Student: The target is the DUF721 domain-containing protein.

Target sequence: MLSDVLVKIRETQQDRPDLVLAAWPEVIGPQLSTMTQAVSFSEGVLLVKVKNSTLHSLLSQHDKGKIIAGLKARFPRLQIENILFRIG

Starting minibinder: SSMAEIVNAIEAIKEFVESNGGKNPELLRKKIHQILKEMSGSNRRKIYEHARPQLPEEDARILREVYEELSN

The predicted pose of the binder on its target:
Amino acid sequence: MLSDVLVKIRETQQDRPDLVLAAWPEVIGPQLSTMTQAVSFSEGVLLVKVKNSTLHSLLSQHDKGKIIAGLKARFPRLQIENILFRIG
Amino acid sequence: SSMAEIVNAIEAIKEFVESNGGKNPELLRKKIHQILKEMSGSNRRKIYEHARPQLPEEDARILREVYEELSN
């Protein structure tokens, strides 16, 4: 409990990729979270595995900006440059 | 959300196409019409664009015809 609070006080989430990954279901929503998995966040790039090929196509072509905005709403100092979607 | 609605619609079309197996094109047309008429113009376009490449040619033609009918 206390150690979790202290970690969340950090100025940037680049040192805590696990917290960024854990926020994925909340950002993408419950229905789509069952078809996706945030796998890694490193060097400004979030890697997301997508099980459904239709969803992969839609996410690759649409709305990365909205997803990034949702992540920044939870982590205001987040430095994220891109999201990559891979089938898997 | 809008993305979830689009994915659900595309998957419903794909499932019906698979179960129909080309046997009843008028039933497929009716099903596609029912799905698309409830969607905004923007959602219809995304459904069409992302479903069409995943369907057999004849079924994709039916999808295009219904999409064009509802878009005009």
């Amino acid at each position: 409990m206390l150690s979790d609070v202290l970690v969340k006080i950090r100025e940037t989430q680049q040192d805590r990729p696990d917290l960024v990954l854990a926020a994925w279901p909340e950002v993408i929503g419950p229905q789509l979270s069952t078809m996706t998995q945030a796998v890694s966040f490193s060097e400004g790039v979030l890697l997301v595995k997508v099980k459904n090929s239709t969803l992969h196509s839609l996410l690759s072509q649409h709305d990365k900006g909205k997803i990034i905005a949702g992540l920044k709403a939870r982590f205001p100092r987040l430095q994220i440059e891109n999201i990559l979607f891979r089938i898997g | 959300s809008s993305m979830a609605e689009i994915v659900n619609a595309i998957e419903a079309i794909k499932e019906f196409v698979e179960s129909n197996g080309g046997k009843n094109p008028e039933l497929l047309r009716k099903k596609i019409h029912q799905i698309l008429k409830e969607m905004s113009g923007s959602n219809r376009r995304k459904i069409y664009e992302h479903a069409r490449p995943q369907l057999p040619e004849e079924d994709a033609r039916i999808l295009r015809e219904v999409y064009e009918e509802l878009s005009n």

All structures and binding effects here come from computation, not measurement. How does mutating the binder with M3->G, A4->L and K46->S change binding?

Tutor: It erodes predicted binding. In the parent, the best design so far, M3 rests against target L32 and L58, A4 against target Q31, and K46 against target H62. The candidate has no reliable bound structure. Glycine removes a hydrophobic side chain from between leucines, a plausible cost, though the three effects can't be separated.

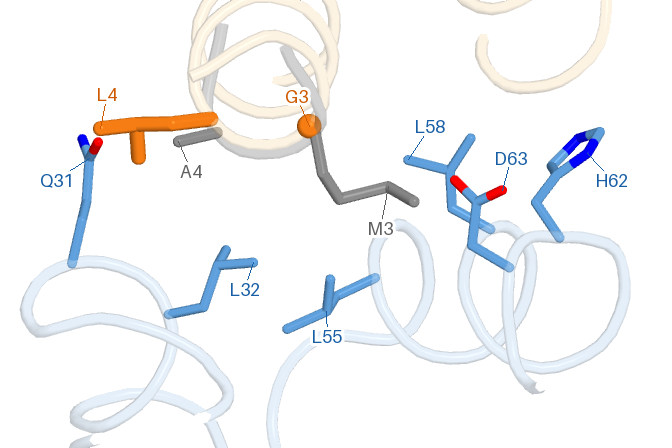
Binder M3->G and A4->L are overlaid on the parent's pose, old side chains in gray and new in orange, with target residues including Q31, L32 and L58 in blue. Dashes in these pictures mark polar contacts in a single prediction; the text follows the consensus of the predictions, so the two can differ.

Student: Give me a call on M3->L, V7->A and S19->K: keep, cut or indifferent?

Tutor: Indifferent; modelled binding is flat, so the parent stays. Binder L3 adds target L55 and L59 to methionine's contacts, but A7 only grazes target M35 and L55, where valine fits snugly. Position 19 makes no lasting contact. Hydrogen bonds to target N52 and T54 disappear, and one to Q31 appears. Gains and losses may cancel.

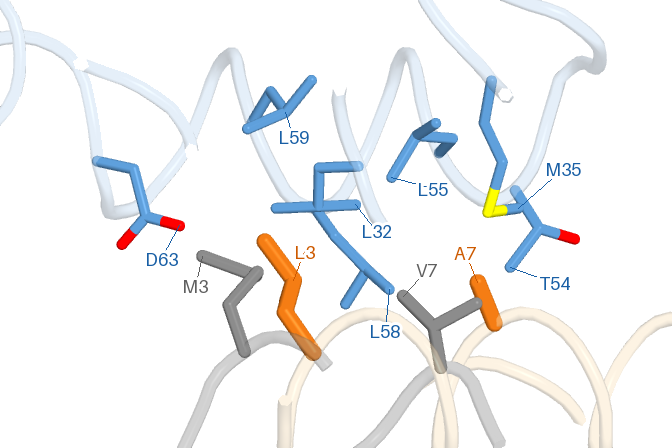
Binder M3->L and V7->A are shown with target L32, M35, L55, L58 and L59.

Student: Is A4->E with E11->S and K46->G a gain-of-affinity combination?

Tutor: No, it reduces predicted affinity, and the candidate's placement is uncertain. In the parent, A4 touches target Q31, E11 hydrogen-bonds to target N52, and K46 lies against target H62. Serine and glycine may be too short to preserve those last two contacts.

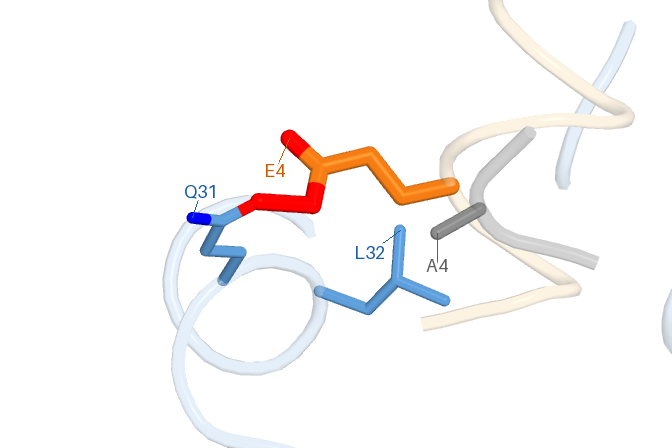
Binder A4->E is shown with target Q31 and L32.

Student: Say what N8->H, K46->L and H50->L do to the interaction.

Tutor: They are predicted to loosen it, leaving no dependable pose. The parent hydrogen-bonds to target Q31 through N8 and to target S57 through H50, while its K46 meets target H62. Leucine at 50 offers neither a polar group nor a flat ring, which could matter, but the other mutations may share the blame.

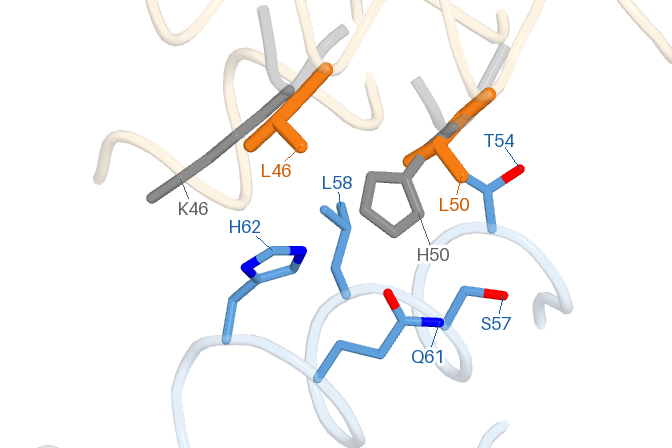
Binder H50->L and K46->L are shown with target S57, L58, Q61 and H62.

Student: Is binding lower or higher after K31->L, S42->Y and H50->F?

Tutor: Lower, in the prediction, with no clear docking arrangement. Of these positions, only H50, on the binder's third helix, steadily touches the target in the parent. Phenylalanine cannot make its hydrogen bond to target S57, but that doesn't establish which mutation is responsible.

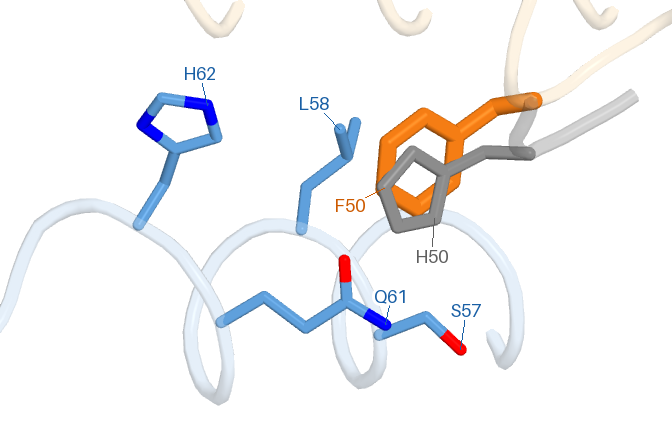
Binder H50->F is shown with target S57, L58, Q61 and H62.

Student: Briefly, how do M3->I, N8->E and K37->R change binding?

Tutor: They leave computed binding about as is, and aren't carried forward. Binder I3 keeps target L58 and trades L32 for L59 and D63. Binder E8 preserves the hydrogen bond to target Q31, and position 37 has no steady partner either way. Similar chemistry seems to do a similar job.

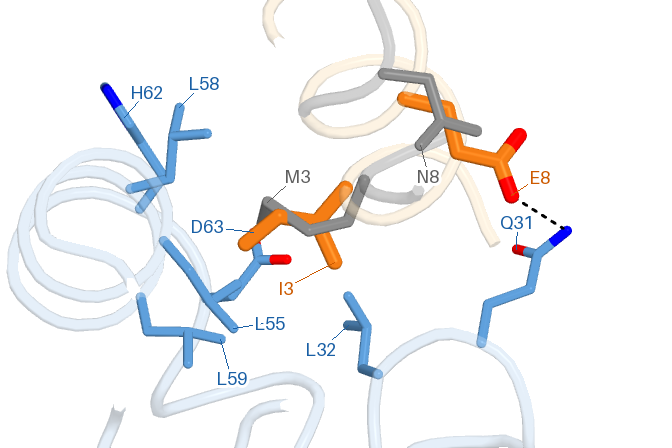
Binder M3->I and N8->E are shown with target Q31, L32, L58, L59 and D63.

Student: Keep, cut or indifferent on I10->S, K14->H and Q54->Y?

Tutor: Cut; predicted binding worsens. All three parent residues meet target T54: I10 leans on it, K14 brushes it and Q54 hydrogen-bonds to it. Threonine has both a methyl and a hydroxyl, so changing its nonpolar and polar partners together may spoil the fit. The new contacts can't be reliably assigned.

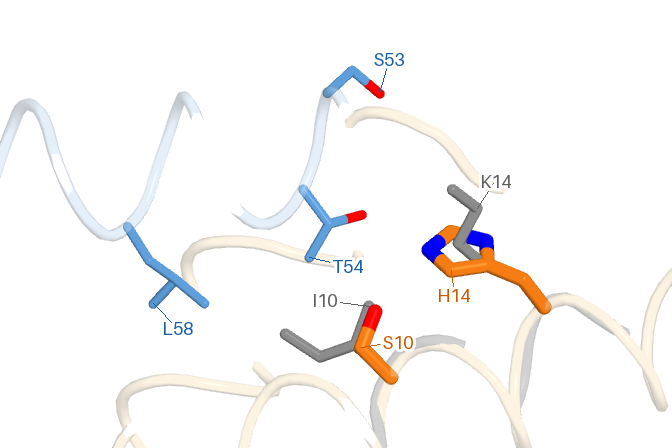
Binder I10->S and K14->H are overlaid on the parent's pose beside target S53, T54 and L58.

Student: Do M3->L, Q34->E and H50->F bring a gain in affinity?

Tutor: Yes, predicted affinity improves, and this candidate becomes the parent. Binder L3 reaches target L55 and L59 as well as L32 and L58. Binder F50 gives up the hydrogen bond to target S57 but lies against S57, L58 and now Q61. Position 34 makes no stable contact. Better hydrophobic packing is a likely reason, though both M3->L and H50->F also appear in earlier candidates that bring no gain, so the accompanying mutations matter.

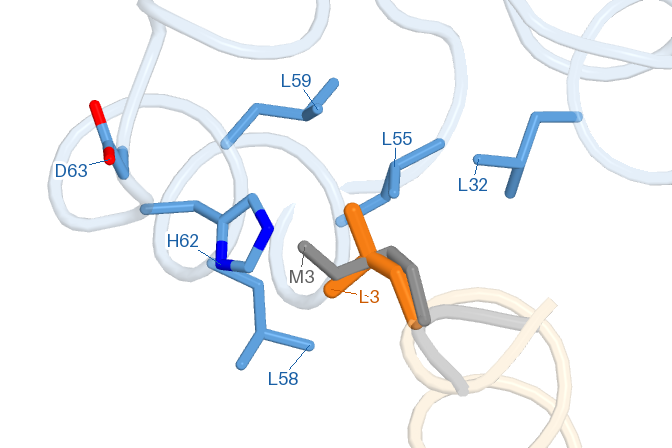
Binder M3->L is shown with target L32, L55, L58 and L59.

Student: What do S1->T, E11->Q and F50->S do to the interaction?

Tutor: They loosen it greatly in the model, and no trustworthy pose remains. The parent's S1 only skims target Q31 and L32, but its E11 hydrogen-bonds to target N52 and T54, and its F50 covers target S57, L58 and Q61. Losing the ring, the carboxylate or both probably accounts for the drop.

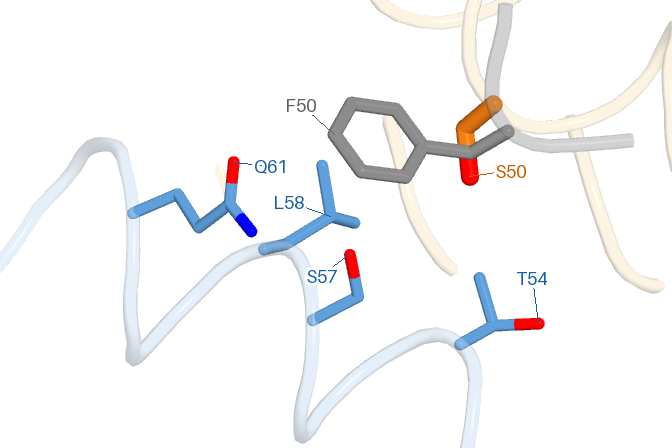
Binder F50->S is shown with target T54, S57, L58 and Q61.

Student: Is binding lower or higher with L3->R, I6->V and I10->S?

Tutor: Much lower, as computed, with no settled placement. Arginine puts a charge where binder L3 nestles among target leucines. Valine shortens the side chain facing target L58, and serine removes the hydrophobic bulk against target T54. Together they probably strip the first helix of much of its packing.

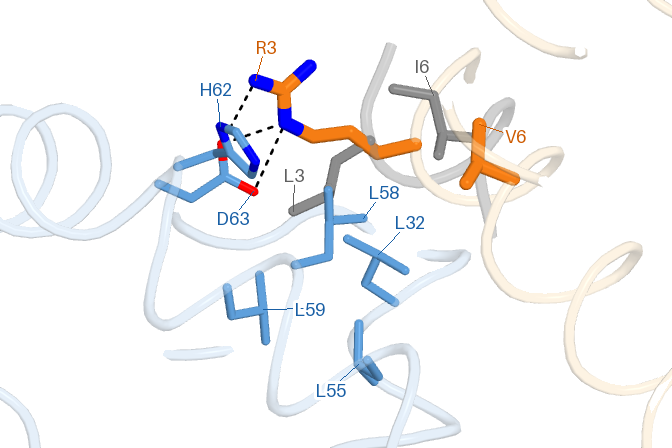
Binder L3->R and I6->V are shown with target L32, L55, L58 and L59.

Student: How does S42->Y alone change binding?

Tutor: It leaves predicted binding essentially as is, so the parent stands. Serine has no regular target contact, and tyrosine only brushes target H62, while binder L3 slips off target L55 and L59. The extra bulk seems to buy little.

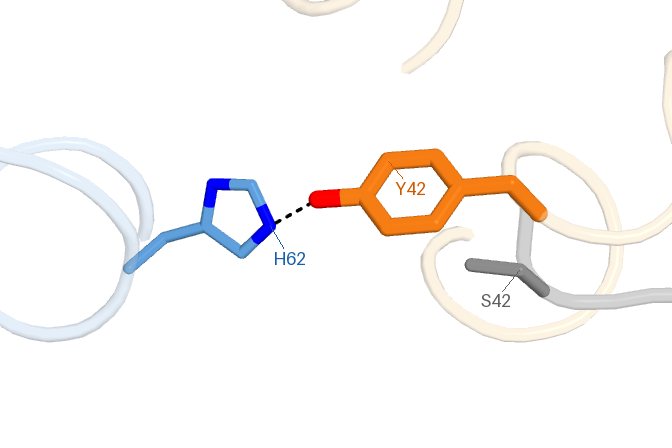
Binder S42->Y is shown with target H62.

Student: What's your call on K46->L, E49->R and E58->S?

Tutor: Keep; modelled binding improves, making this the new parent. Binder L46 settles against target H62, which lysine hardly reaches in the previous parent. Binder R49 gains a light touch on target Q61, position 58 stays out of steady contact, and the backbone of binder S1 gains a hydrogen bond to target Q31. Leucine may suit the histidine ring, but it isn't tested alone, and it also occurs in the poorer candidate with N8->H and H50->L.

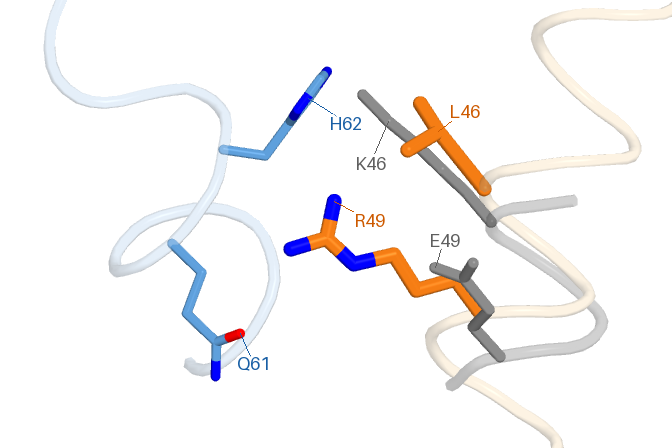
Binder K46->L and E49->R are shown with target Q61 and H62.

Student: Is R49->Y a gain-of-affinity mutation?

Tutor: No, it reduces expected affinity. Arginine's glancing contact with target Q61 goes, and tyrosine finds no lasting replacement. A flexible, charged side chain may suit this edge better, though so faint a contact hardly explains the result.

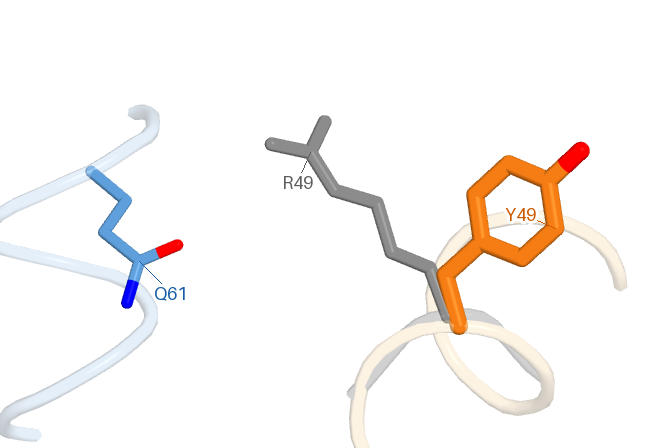
Binder R49->Y is shown with target Q61.

Student: Say what E11->Q does to the interaction.

Tutor: It sharply loosens the predicted interaction. Binder E11 hydrogen-bonds to target T54, whereas Q11 loses that bond and merely grazes target N52. The side chains are nearly the same size, which suggests that the charged carboxylate matters, perhaps as a stronger acceptor for the threonine hydroxyl.

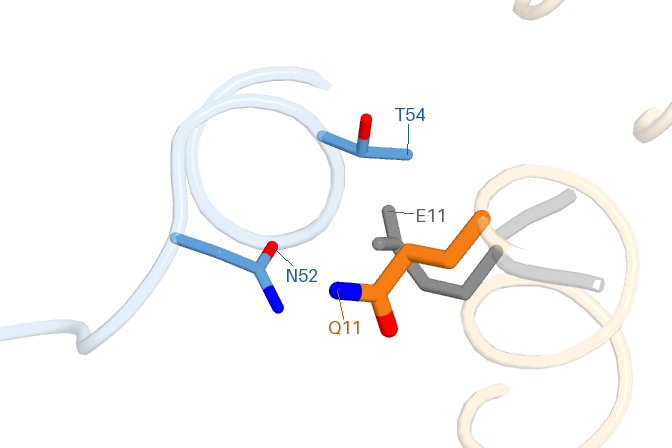
Binder E11->Q is shown with target N52 and T54.

Student: Is binding lower or higher after I6->N, L46->F and F50->Y?

Tutor: Far lower, by prediction, and the binder has no convincing position. Asparagine puts a polar group where binder I6 meets target L58. Phenylalanine adds bulk beside target H62, and tyrosine adds a hydroxyl to the ring against target S57, L58 and Q61. Lost packing or crowding could each contribute.

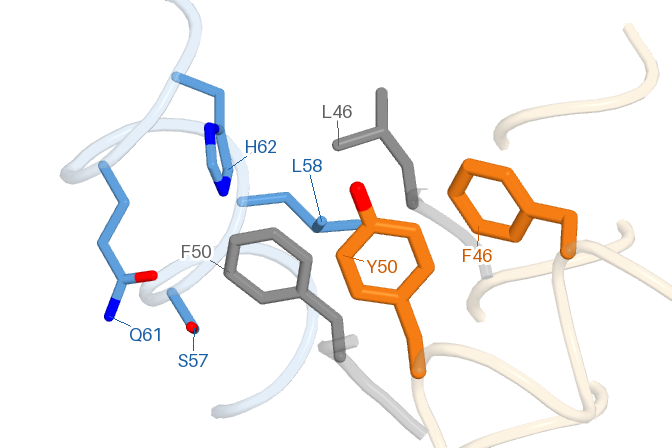
Binder F50->Y and L46->F are shown with target S57, L58, Q61 and H62.

Student: How does I6->R change binding?

Tutor: It boosts predicted binding greatly, and the candidate becomes the parent. Isoleucine sits against target L58, whereas arginine forms a salt bridge with target D63. As the only mutation, it earns the credit. Its length and positive charge probably let it pair with an acid beside the hydrophobic patch, which valine and asparagine cannot do in the same way.

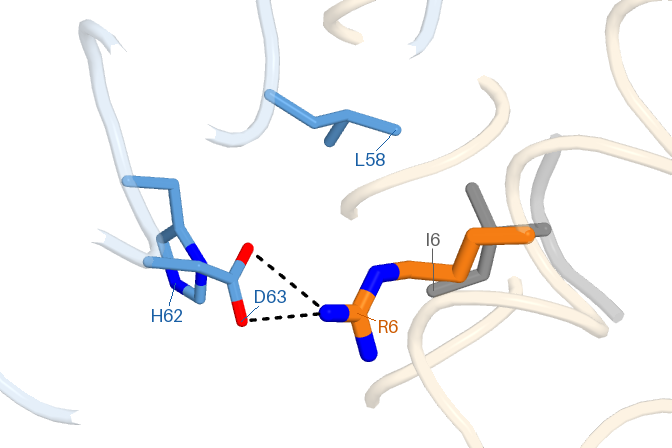
Binder I6->R is shown with target L58, H62 and D63.

Student: Keep, cut or indifferent on N24->D, K30->R and A51->G?

Tutor: Cut; computed binding worsens severely, with no credible complex. None of these binder positions steadily touches the target in the parent, so contacts don't explain it. Glycine at 51 might destabilize the helix carrying F50, but that is conjecture.

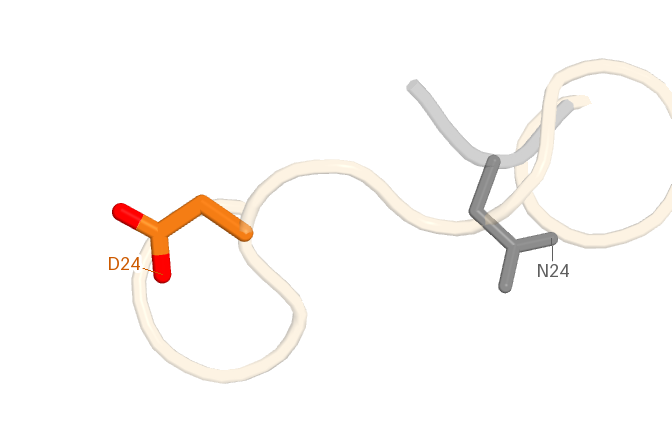
Binder N24->D is overlaid on the parent's pose, with no target residue near enough to draw.

Student: Which design is best overall?

Tutor: The I6->R candidate, which also carries M3->L, Q34->E, K46->L, E49->R, H50->F and E58->S. It is predicted to bind far better than the start, with a confidently modelled interface.

Its sequence: SSLAERVNAIEAIKEFVESNGGKNPELLRKKIHEILKEMSGSNRRLIYRFARPQLPESDARILREVYEELSN

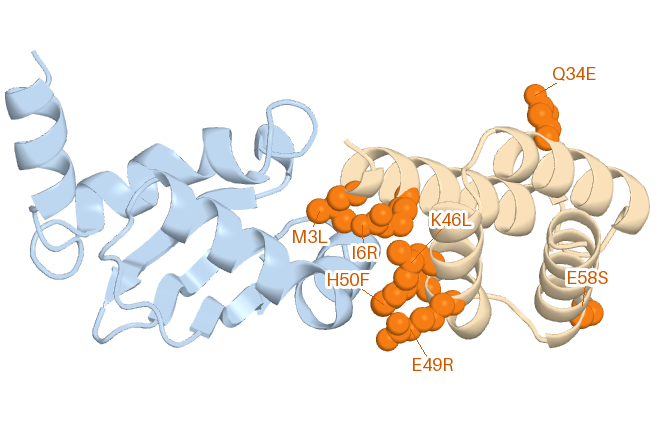
The final complex is shown with the target in pale blue, the binder in pale orange and side chains that differ from the start as orange spheres.

Student: What does this target want from a binder?

Tutor: The predictions favor hydrophobic packing flanked by specific polar contacts. On the binder's first helix, that means leucine at 3 against target L32, L55, L58 and L59, with binder A4 against target Q31 and L32, and V7 against target L55. The clearest evidence, from single mutations, supports arginine at 6 to pair with target D63 and glutamate at 11 to hydrogen-bond with target T54. Binder I10, K14 and Q54 also gather around that threonine.

On the third helix, the predictions favor leucine at 46 against target H62 and phenylalanine at 50 across target S57, L58, Q61 and H62, although both arrive alongside other mutations. They argue against glutamine at 11 and tyrosine in place of arginine at 49. Less certainly, since these come in combinations, they disfavor glycine or arginine at 3, serine at 10 or 50, and glycine within the third helix.